# Designing a minibinder for a STAS/SEC14 domain protein

The target is a STAS/SEC14 domain-containing protein from Gammaproteobacteria, and the sequence used here may be just one domain of it. Its binding site combines greasy side chains on strands and helices with loops that offer backbone for hydrogen bonding.

Target sequence: MNQFLAHGQFYIRTEGQCLYTQMLGVWNKEGTERYSQAVKNQAQRMLSSPWARIVDLAEFEGGGSEVTAELTRLQRWAKDNSCIYVVFILPKSLVEYMLQSAHDVYQPFEIVQSKQEAEILAQQQLQQYTVI

Starting 66-residue minibinder: SISPKGARAVDRIVTIVSMIYGIPPEEIRAAVAADPELRELLKDPEAADDQEMELRVVERFLERRA

Modelled complex:
């Protein structure tokens, strides 16, 4: 068995300066590297202006430490490359608990339970940022 | 020791919490491992469904950091 087969399903869509990603299932290092590269490739046309990310985790089942490390690097990359806001979509049951946590963050973010709400917030943040 | 179901719940929560809050995954795993109630919950696949296991992990982790 080839233990280096990439695992982890994702979909990426863009609309204006907003990049929507959905992550599904259990991930390994190789799948996460594939995802990271795909995000960077899709974001290339956005980098000259402020942009926002939506990260849909409702069907995401996690991965090991190498997955977490790569995702952390990707999120730092996005912040360093003009991403001004992130919206995470989680299952309803988790949103309540995650919003109770006060913690230092490396950029402004929000946690919601639906794609529709995420799109509204991302657009609002992009509009507010451009006016200021 | 911990069941496959418990391991999946921990992996998912560790990855999500680390991604959102930037907390080292090892720190989250250590906090889970140090909690006797969580360890017993995670050993028994019949103690809770997947969602409940995840909620208990998140809840106990947030209590420790509060």
């Amino acid at each position: 068995m080839n233990q280096f087969l990439a695992h982890g399903q994702f979909y990426i869509r863009t609309e204006g300066q907003c990049l929507y990603t959905q992550m599904l299932g259990v991930w390994n290092k190789e799948g996460t590297e594939r995802y990271s590269q795909a995000v960077k490739n899709q974001a290339q046309r956005m980098l000259s202006s402020p942009w926002a990310r939506i990260v849909d985790l409702a069907e995401f089942e996690g991965g090991g430490s190498e997955v977490t490390a790569e995702l952390t690097r990707l999120q730092r990359w996005a912040k360093d490359n003009s991403c001004i806001y992130v919206v995470f979509i989680l299952p309803k049951s988790l949103v309540e608990y995650m919003l109770q946590s006060a913690h230092d963050v490396y950029q402004p973010f929000e946690i919601v339970q639906s794609k529709q709400e995420a799109e509204i917030l991302a657009q609002q943040q992009l509009q507010q940022y451009t006016v200021i | 020791s911990i069941s496959p179901k418990g391991a999946r719940a921990v992996d998912r929560i560790v990855t999500i919490v680390s991604m959102i809050y930037g907390i080292p995954p090892e720190e989250i795993r250590a906090a889970v491992a140090a909690d006797p109630e969580l360890r017993e919950l995670l050993k028994d696949p019949e103690a809770a469904d997947d969602q409940e296991m995840e909620l208990r992990v998140v809840e106990r982790f947030l209590e420790r950091r509060a």

The binder initially lays helix 1 along target Phe60, Phe88 and Phe109, while helix 4 covers the target stretch from Ser93 to Ser101. Each variant makes swaps in the running best binder and is compared with it. Every structure and binding effect described here is computed, not measured.

## 1. Glu54→Asp

Glu54→Asp leaves predicted affinity essentially unchanged. Either acid on helix 4 only grazes target Leu94, so its length probably matters little. Hydrogen bonds from binder Arg12 to target Phe60 and binder Met19 to target Tyr106 disappear without evident cost. The starting design remains the running best.

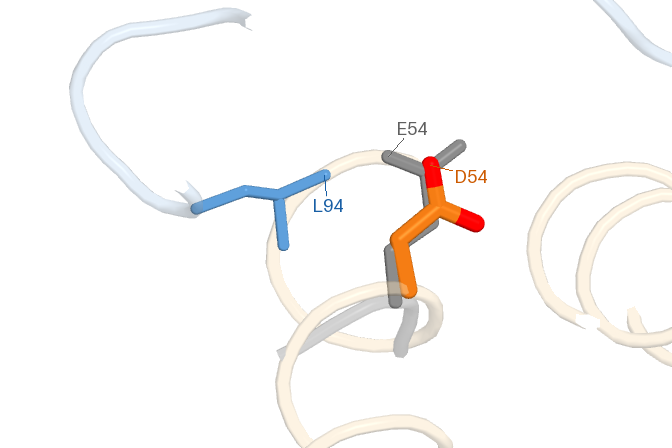
Glu54→Asp beside target Leu94, with the old side chain gray, the new one orange and target residues blue. Throughout, dashed lines are the polar contacts of just the one model drawn; the text follows the consensus of the predictions, so the two can differ.

## 2. Met19→Arg + Tyr21→Glu

With Met19→Arg + Tyr21→Glu, predicted affinity decreases sharply. Binder Met19 normally nestles among target Leu57, Leu71, Gln75 and Phe88, while binder Tyr21 lies against target Met98 and Phe109. The variant cannot be placed reliably on the target. Burying charges in such oily surroundings is probably costly, though either swap could be responsible.

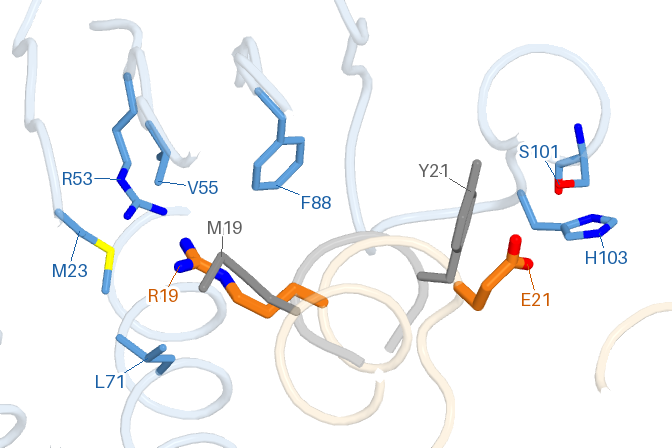
Met19→Arg + Tyr21→Glu, with target Leu71, Phe88 and Ser101.

## 3. Leu55→Ala + Phe61→Tyr

Leu55→Ala + Phe61→Tyr is predicted to strengthen binding. On helix 4, Leu55 touches target Ser93, Leu94 and Tyr97, whereas alanine reaches only Tyr97. Binder position 61 has no lasting contact with either ring. Binder Leu62 gains target Met98, although binder Gln51 loses its hydrogen bond to target Ser93. The helix may settle differently, but neither swap can take sole credit. Both enter the running best.

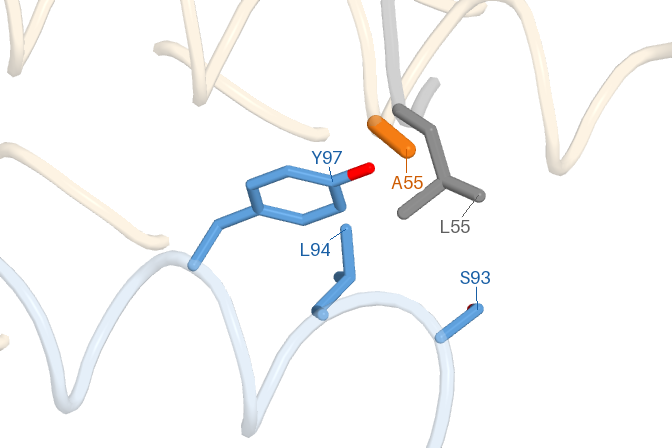
Leu55→Ala, with target Ser93, Leu94 and Tyr97.

## 4. Thr15→Lys

Thr15→Lys is predicted to be severely damaging. Binder Thr15, on helix 1, fits against target Phe60 and Gly62 and hydrogen-bonds to the backbone of target Gly63. With lysine, no trustworthy complex emerges. A long, charged side chain seems ill-suited to a spot so close to the target's backbone.

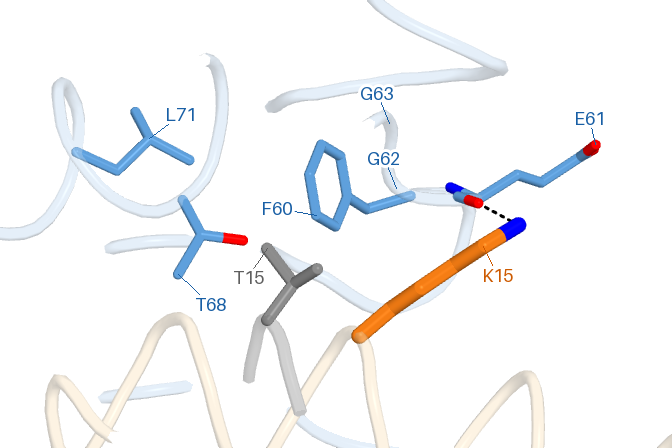
Thr15→Lys, with target Phe60, Gly62 and Gly63.

## 5. Tyr21→Ile + Ala55→Met

The variant Tyr21→Ile + Ala55→Met is inferior by the score. Binder Tyr21 hydrogen-bonds to the backbone of target Met98 and touches target Met98, Val105 and Phe109. Isoleucine, lacking a hydroxyl, loses that bond and meets only target Met98 and Ser101. Binder Met55 touches target Tyr97 just as alanine does. Poorer packing at position 21 is a plausible cause, but the swaps are not separated.

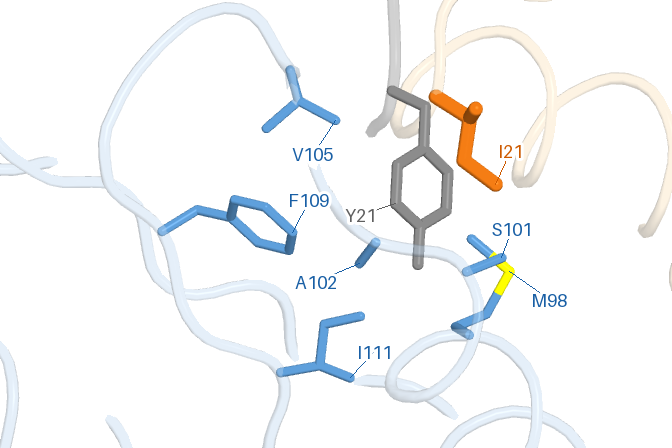
Tyr21→Ile, with target Met98, Ser101, Val105 and Phe109.

## 6. Asp11→Trp + Val17→Lys

Predicted affinity decreases steeply with Asp11→Trp + Val17→Lys. On helix 1, Asp11 only brushes target Gly63, and Val17 rests on target Met98. The variant's binding position is too uncertain to interpret. Lysine may bring charge into a nonpolar contact, or tryptophan may crowd the target's loop.

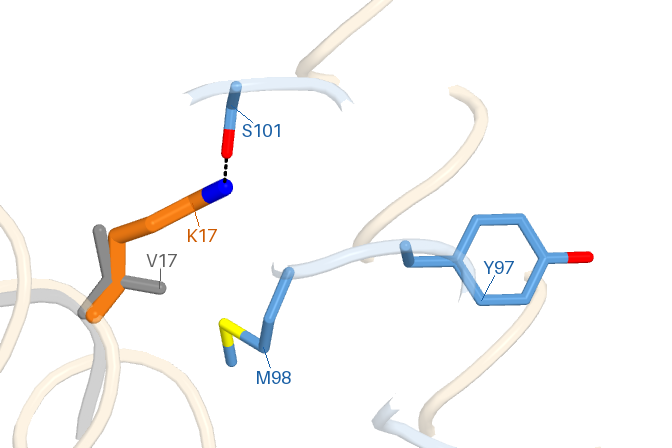
Val17→Lys, with target Tyr97, Met98 and Ser101.

## 7. Leu62→Lys

Leu62→Lys is predicted to weaken binding greatly. Near the end of helix 4, leucine contacts target Met98 and Ser101, while lysine meets target Leu99 instead. Binder Ile13 also loses target Leu94, which binder Glu54 picks up. This hydrophobic stretch of the target probably makes a poor home for a charged group.

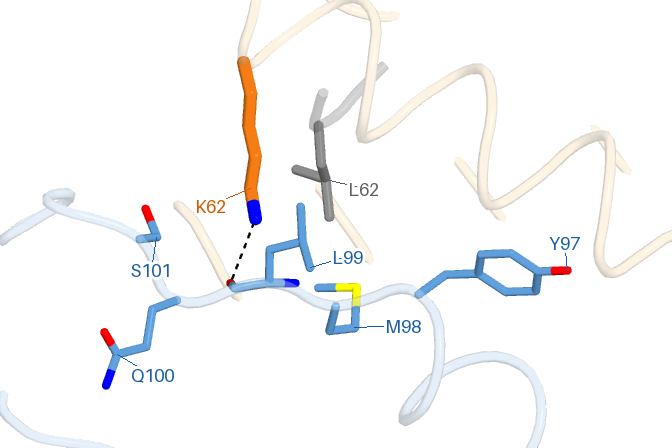
Leu62→Lys, with target Met98, Leu99 and Ser101.

## 8. Glu59→Leu + Leu62→Tyr

Glu59→Leu + Leu62→Tyr is predicted to be damaging. Binder Leu59 leans on target Tyr97 as the glutamate does, gaining no new partner. Binder Tyr62 keeps target Ser101 but trades target Met98 for the more polar His103, and binder Ile20 loses Met98 too. Reduced nonpolar packing could contribute, as could the loss of the acid.

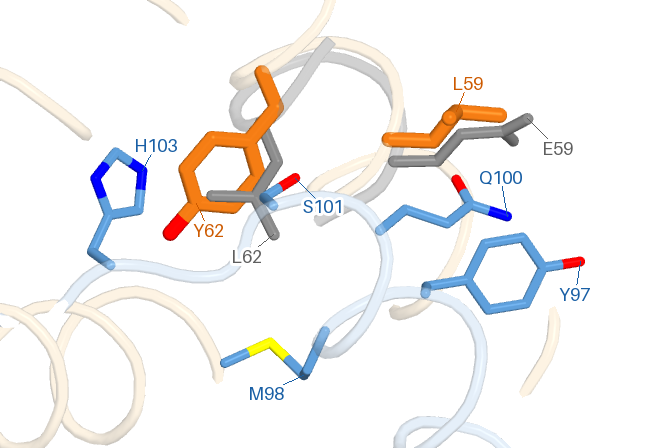
Leu62→Tyr + Glu59→Leu, with target Tyr97, Met98, Ser101 and His103.

## 9. Thr15→Phe

Thr15→Phe causes a large decrease in predicted affinity. Threonine's snug fit against the target's Phe60–Gly63 loop gives way to a complex that cannot be modelled with confidence. Since neutral phenylalanine fares as badly as lysine, the likely problem is bulk, the missing hydroxyl or both.

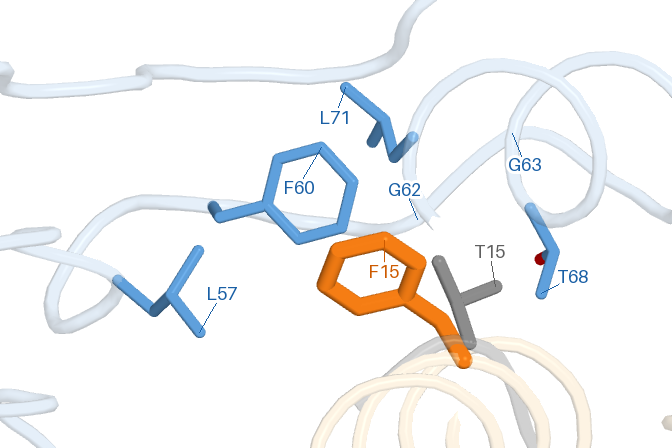
Thr15→Phe, with target Phe60, Gly62, Gly63 and Leu71.

## 10. Thr15→Ser + Ala55→Leu

Thr15→Ser + Ala55→Leu is predicted to be tolerated, with no clear gain. Binder Ser15 preserves the packing on target Phe60 and Gly62 and the hydrogen bond to target Gly63, supporting the idea that a small hydroxyl side chain belongs here. Restoring binder Leu55 recovers contact with target Ser93, so alanine does not look essential. The running best keeps Thr15 and Ala55.

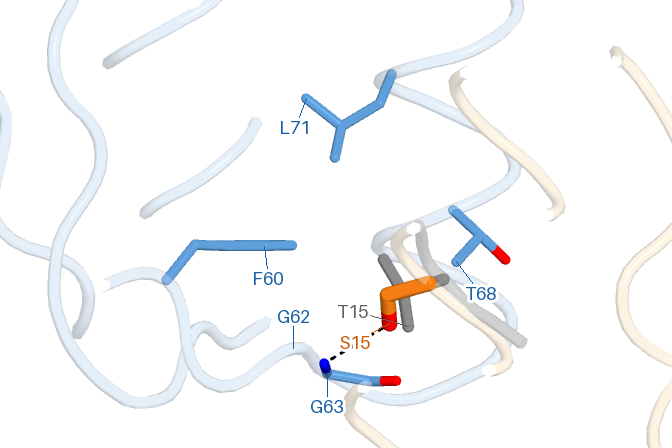
Thr15→Ser, with target Phe60, Gly62 and Gly63.

## 11. Pro25→Gln + Leu62→Tyr

Predicted affinity holds steady with Pro25→Gln + Leu62→Tyr. On helix 2, proline simply touches target Thr68, whereas glutamine hydrogen-bonds to it and to the backbone of target Gly63 and Gly64. Binder Tyr62 again loses target Met98, and binder Met19 loses target Phe88. The new bonds may offset those losses, or may add little over bonds to water. Neither swap is kept.

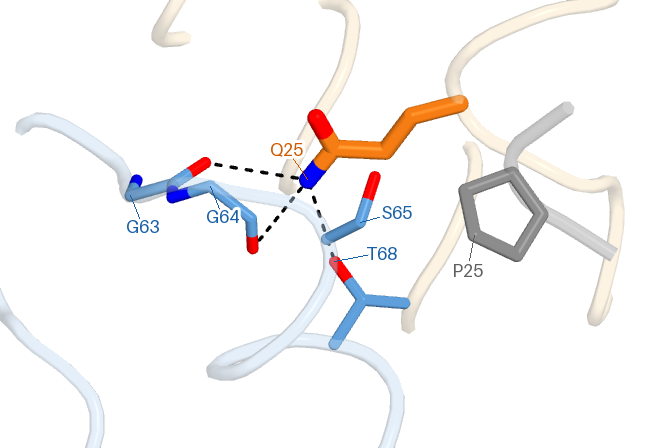
Pro25→Gln, with target Gly63, Gly64, Ser65 and Thr68.

## 12. Ile16→Val + Ile20→Trp

Ile16→Val + Ile20→Trp is far inferior by the score. These neighbors on helix 1 sit at the heart of the interface, Ile16 against target Leu57, Phe60 and Leu90, and Ile20 against target Phe88, Met98, Phe109 and Ile111. No dependable docked structure remains. Both replacements are hydrophobic, suggesting that shape matters: tryptophan may overfill its pocket, or valine may leave a gap.

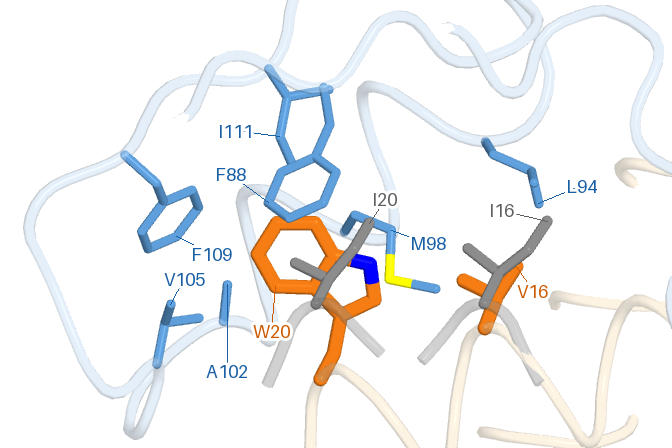
Ile20→Trp + Ile16→Val, with target Phe88, Met98, Phe109 and Ile111.

## 13. Val17→Ala + Val58→Gly

Val17→Ala + Val58→Gly is predicted to weaken binding. Binder Val17 rests on target Met98, which alanine scarcely reaches. Binder Val58 meets target Tyr97, while glycine holds no contact. Trimming both probably leaves this patch underfilled, and glycine may also loosen helix 4.

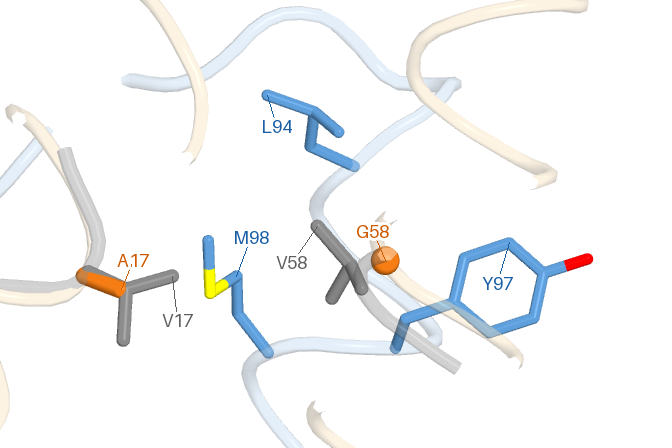
Val58→Gly + Val17→Ala, with target Leu94, Tyr97 and Met98.

## 14. Pro25→Phe

Pro25→Phe makes little difference to predicted affinity. The ring lies on target Gly64 and Ser65, and binder Thr15 and Ser18 take over proline's contact with target Thr68. With proline, glutamine and phenylalanine all accommodated, this looks like a permissive edge of the site. Proline stays.

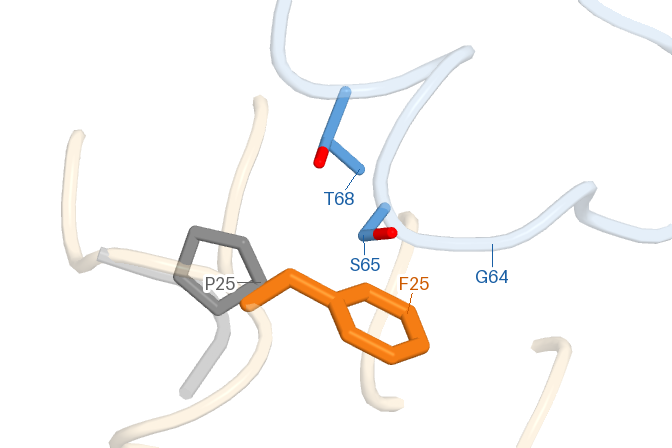
Pro25→Phe, with target Gly64, Ser65 and Thr68.

## 15. Glu54→Asp + Glu59→Pro

For Glu54→Asp + Glu59→Pro, predicted affinity decreases. Binder Asp54 now hydrogen-bonds to target Ser93, and binder Pro59 retains target Tyr97. However, binder Arg12 loses its bonds to the backbone of target Ala58 and Phe60. Asp54 alone was neutral on the starting design, so suspicion falls on proline, which lacks the backbone NH a helix needs and may distort helix 4.

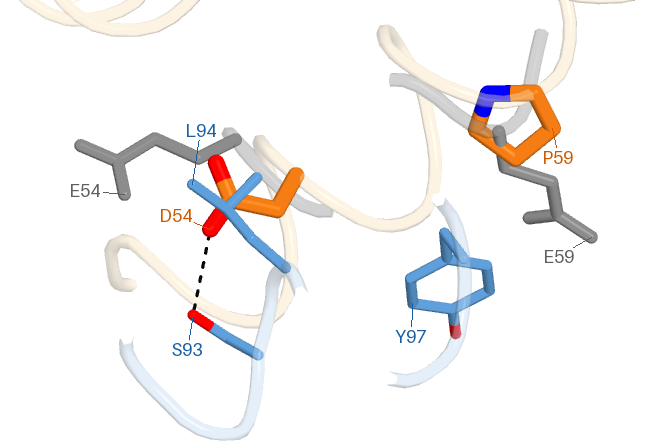
Glu54→Asp + Glu59→Pro, with target Ser93, Leu94 and Tyr97.

## 16. Arg56→Glu + Val58→Leu

Arg56→Glu + Val58→Leu is predicted to be advantageous. Where binder Val58 touches only target Tyr97, the longer leucine spans target Leu94, Tyr97 and Met98, although binder Val17 loses Met98. Binder position 56 makes no sustained contact before or after. Fuller hydrophobic packing is an appealing explanation, but the charge reversal could also contribute. Both swaps join the running best.

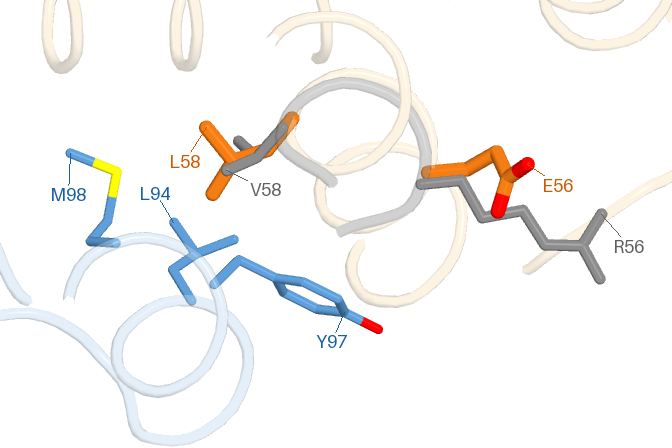
Val58→Leu + Arg56→Glu, with target Leu94, Tyr97 and Met98.

## 17. Tyr21→Met + Glu26→Asp

By the score, Tyr21→Met + Glu26→Asp is level with the running best. Binder Met21 keeps tyrosine's packing on target Met98 but loses the backbone hydrogen bond and target Phe109. Binder position 26 stays clear of the target. That bond therefore seems dispensable here, and flexible methionine may fit better than the branched isoleucine tried earlier. The running best is unchanged.

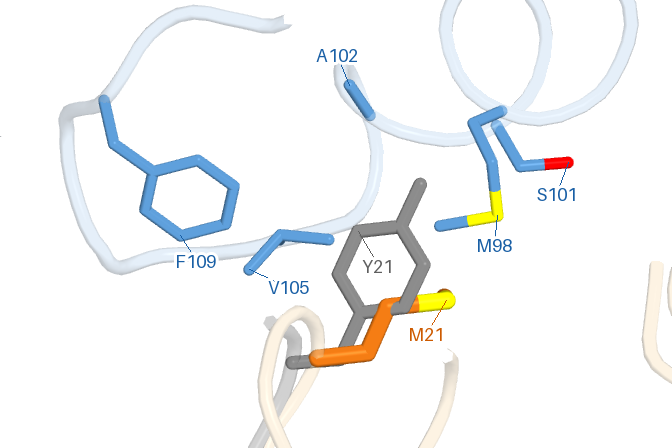
Tyr21→Met, with target Met98, Val105 and Phe109.

## 18. Leu62→Phe

Predicted affinity increases with Leu62→Phe. Leucine contacts target Tyr97, Met98 and Ser101, while phenylalanine settles on target Leu99. Binder Tyr21 also gains Leu99, moving its hydrogen bond there from the backbone of target Met98. Lysine reached Leu99 too and fared poorly, so the benefit probably comes from meeting it with a nonpolar ring. The swap is kept.

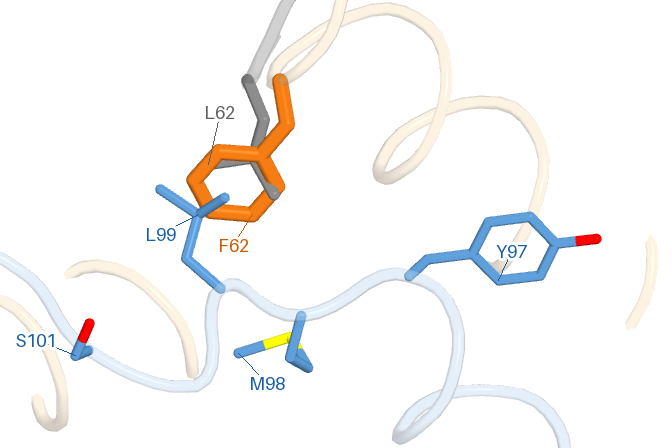
Leu62→Phe, with target Tyr97, Met98, Leu99 and Ser101.

## The resulting design

The best design overall carries Leu55→Ala + Arg56→Glu + Val58→Leu + Phe61→Tyr + Leu62→Phe, all on helix 4. It is far superior to the start by the score, and its interface is modelled with confidence.

Final sequence: SISPKGARAVDRIVTIVSMIYGIPPEEIRAAVAADPELRELLKDPEAADDQEMEAEVLERYFERRA

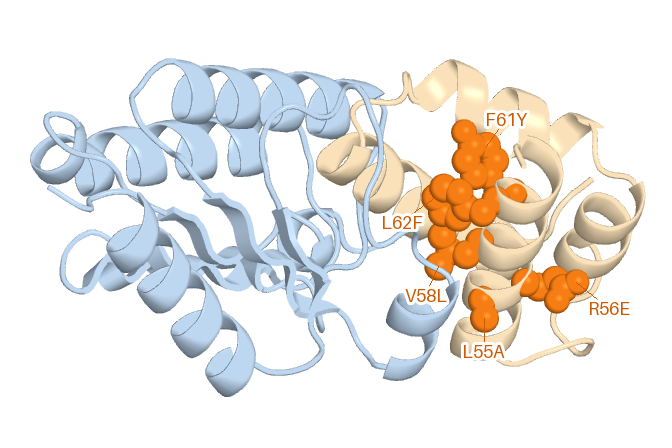
The final complex, with the target pale blue, the binder pale orange and side chains that differ from the start as orange spheres.

## What this target wants

The predictions favor a closely fitted hydrophobic face on helix 1. Binder Ile16, Met19 and Ile20 cover the patch formed by target Leu57, Phe60, Leu71, Phe88, Leu90, Phe109 and Ile111, while binder Ile13 meets target Leu94. Binder position 15 suits threonine or serine, whose hydroxyl can reach the backbone of target Gly63. Binder Arg12 bonds to the same loop, though it was never swapped. Tyrosine or methionine serves at binder position 21.

On helix 4, the predictions favor nonpolar cover for the target's Leu94–Leu99 stretch, with leucine at binder position 58 and phenylalanine at 62. Binder positions 25, 54 and 55 appear more forgiving.

The clearest things to avoid are large side chains at binder position 15 and lysine at 62. Paired swaps also caution against charges at binder positions 17, 19 and 21, resizing 16 and 20, and putting glycine or proline within helix 4.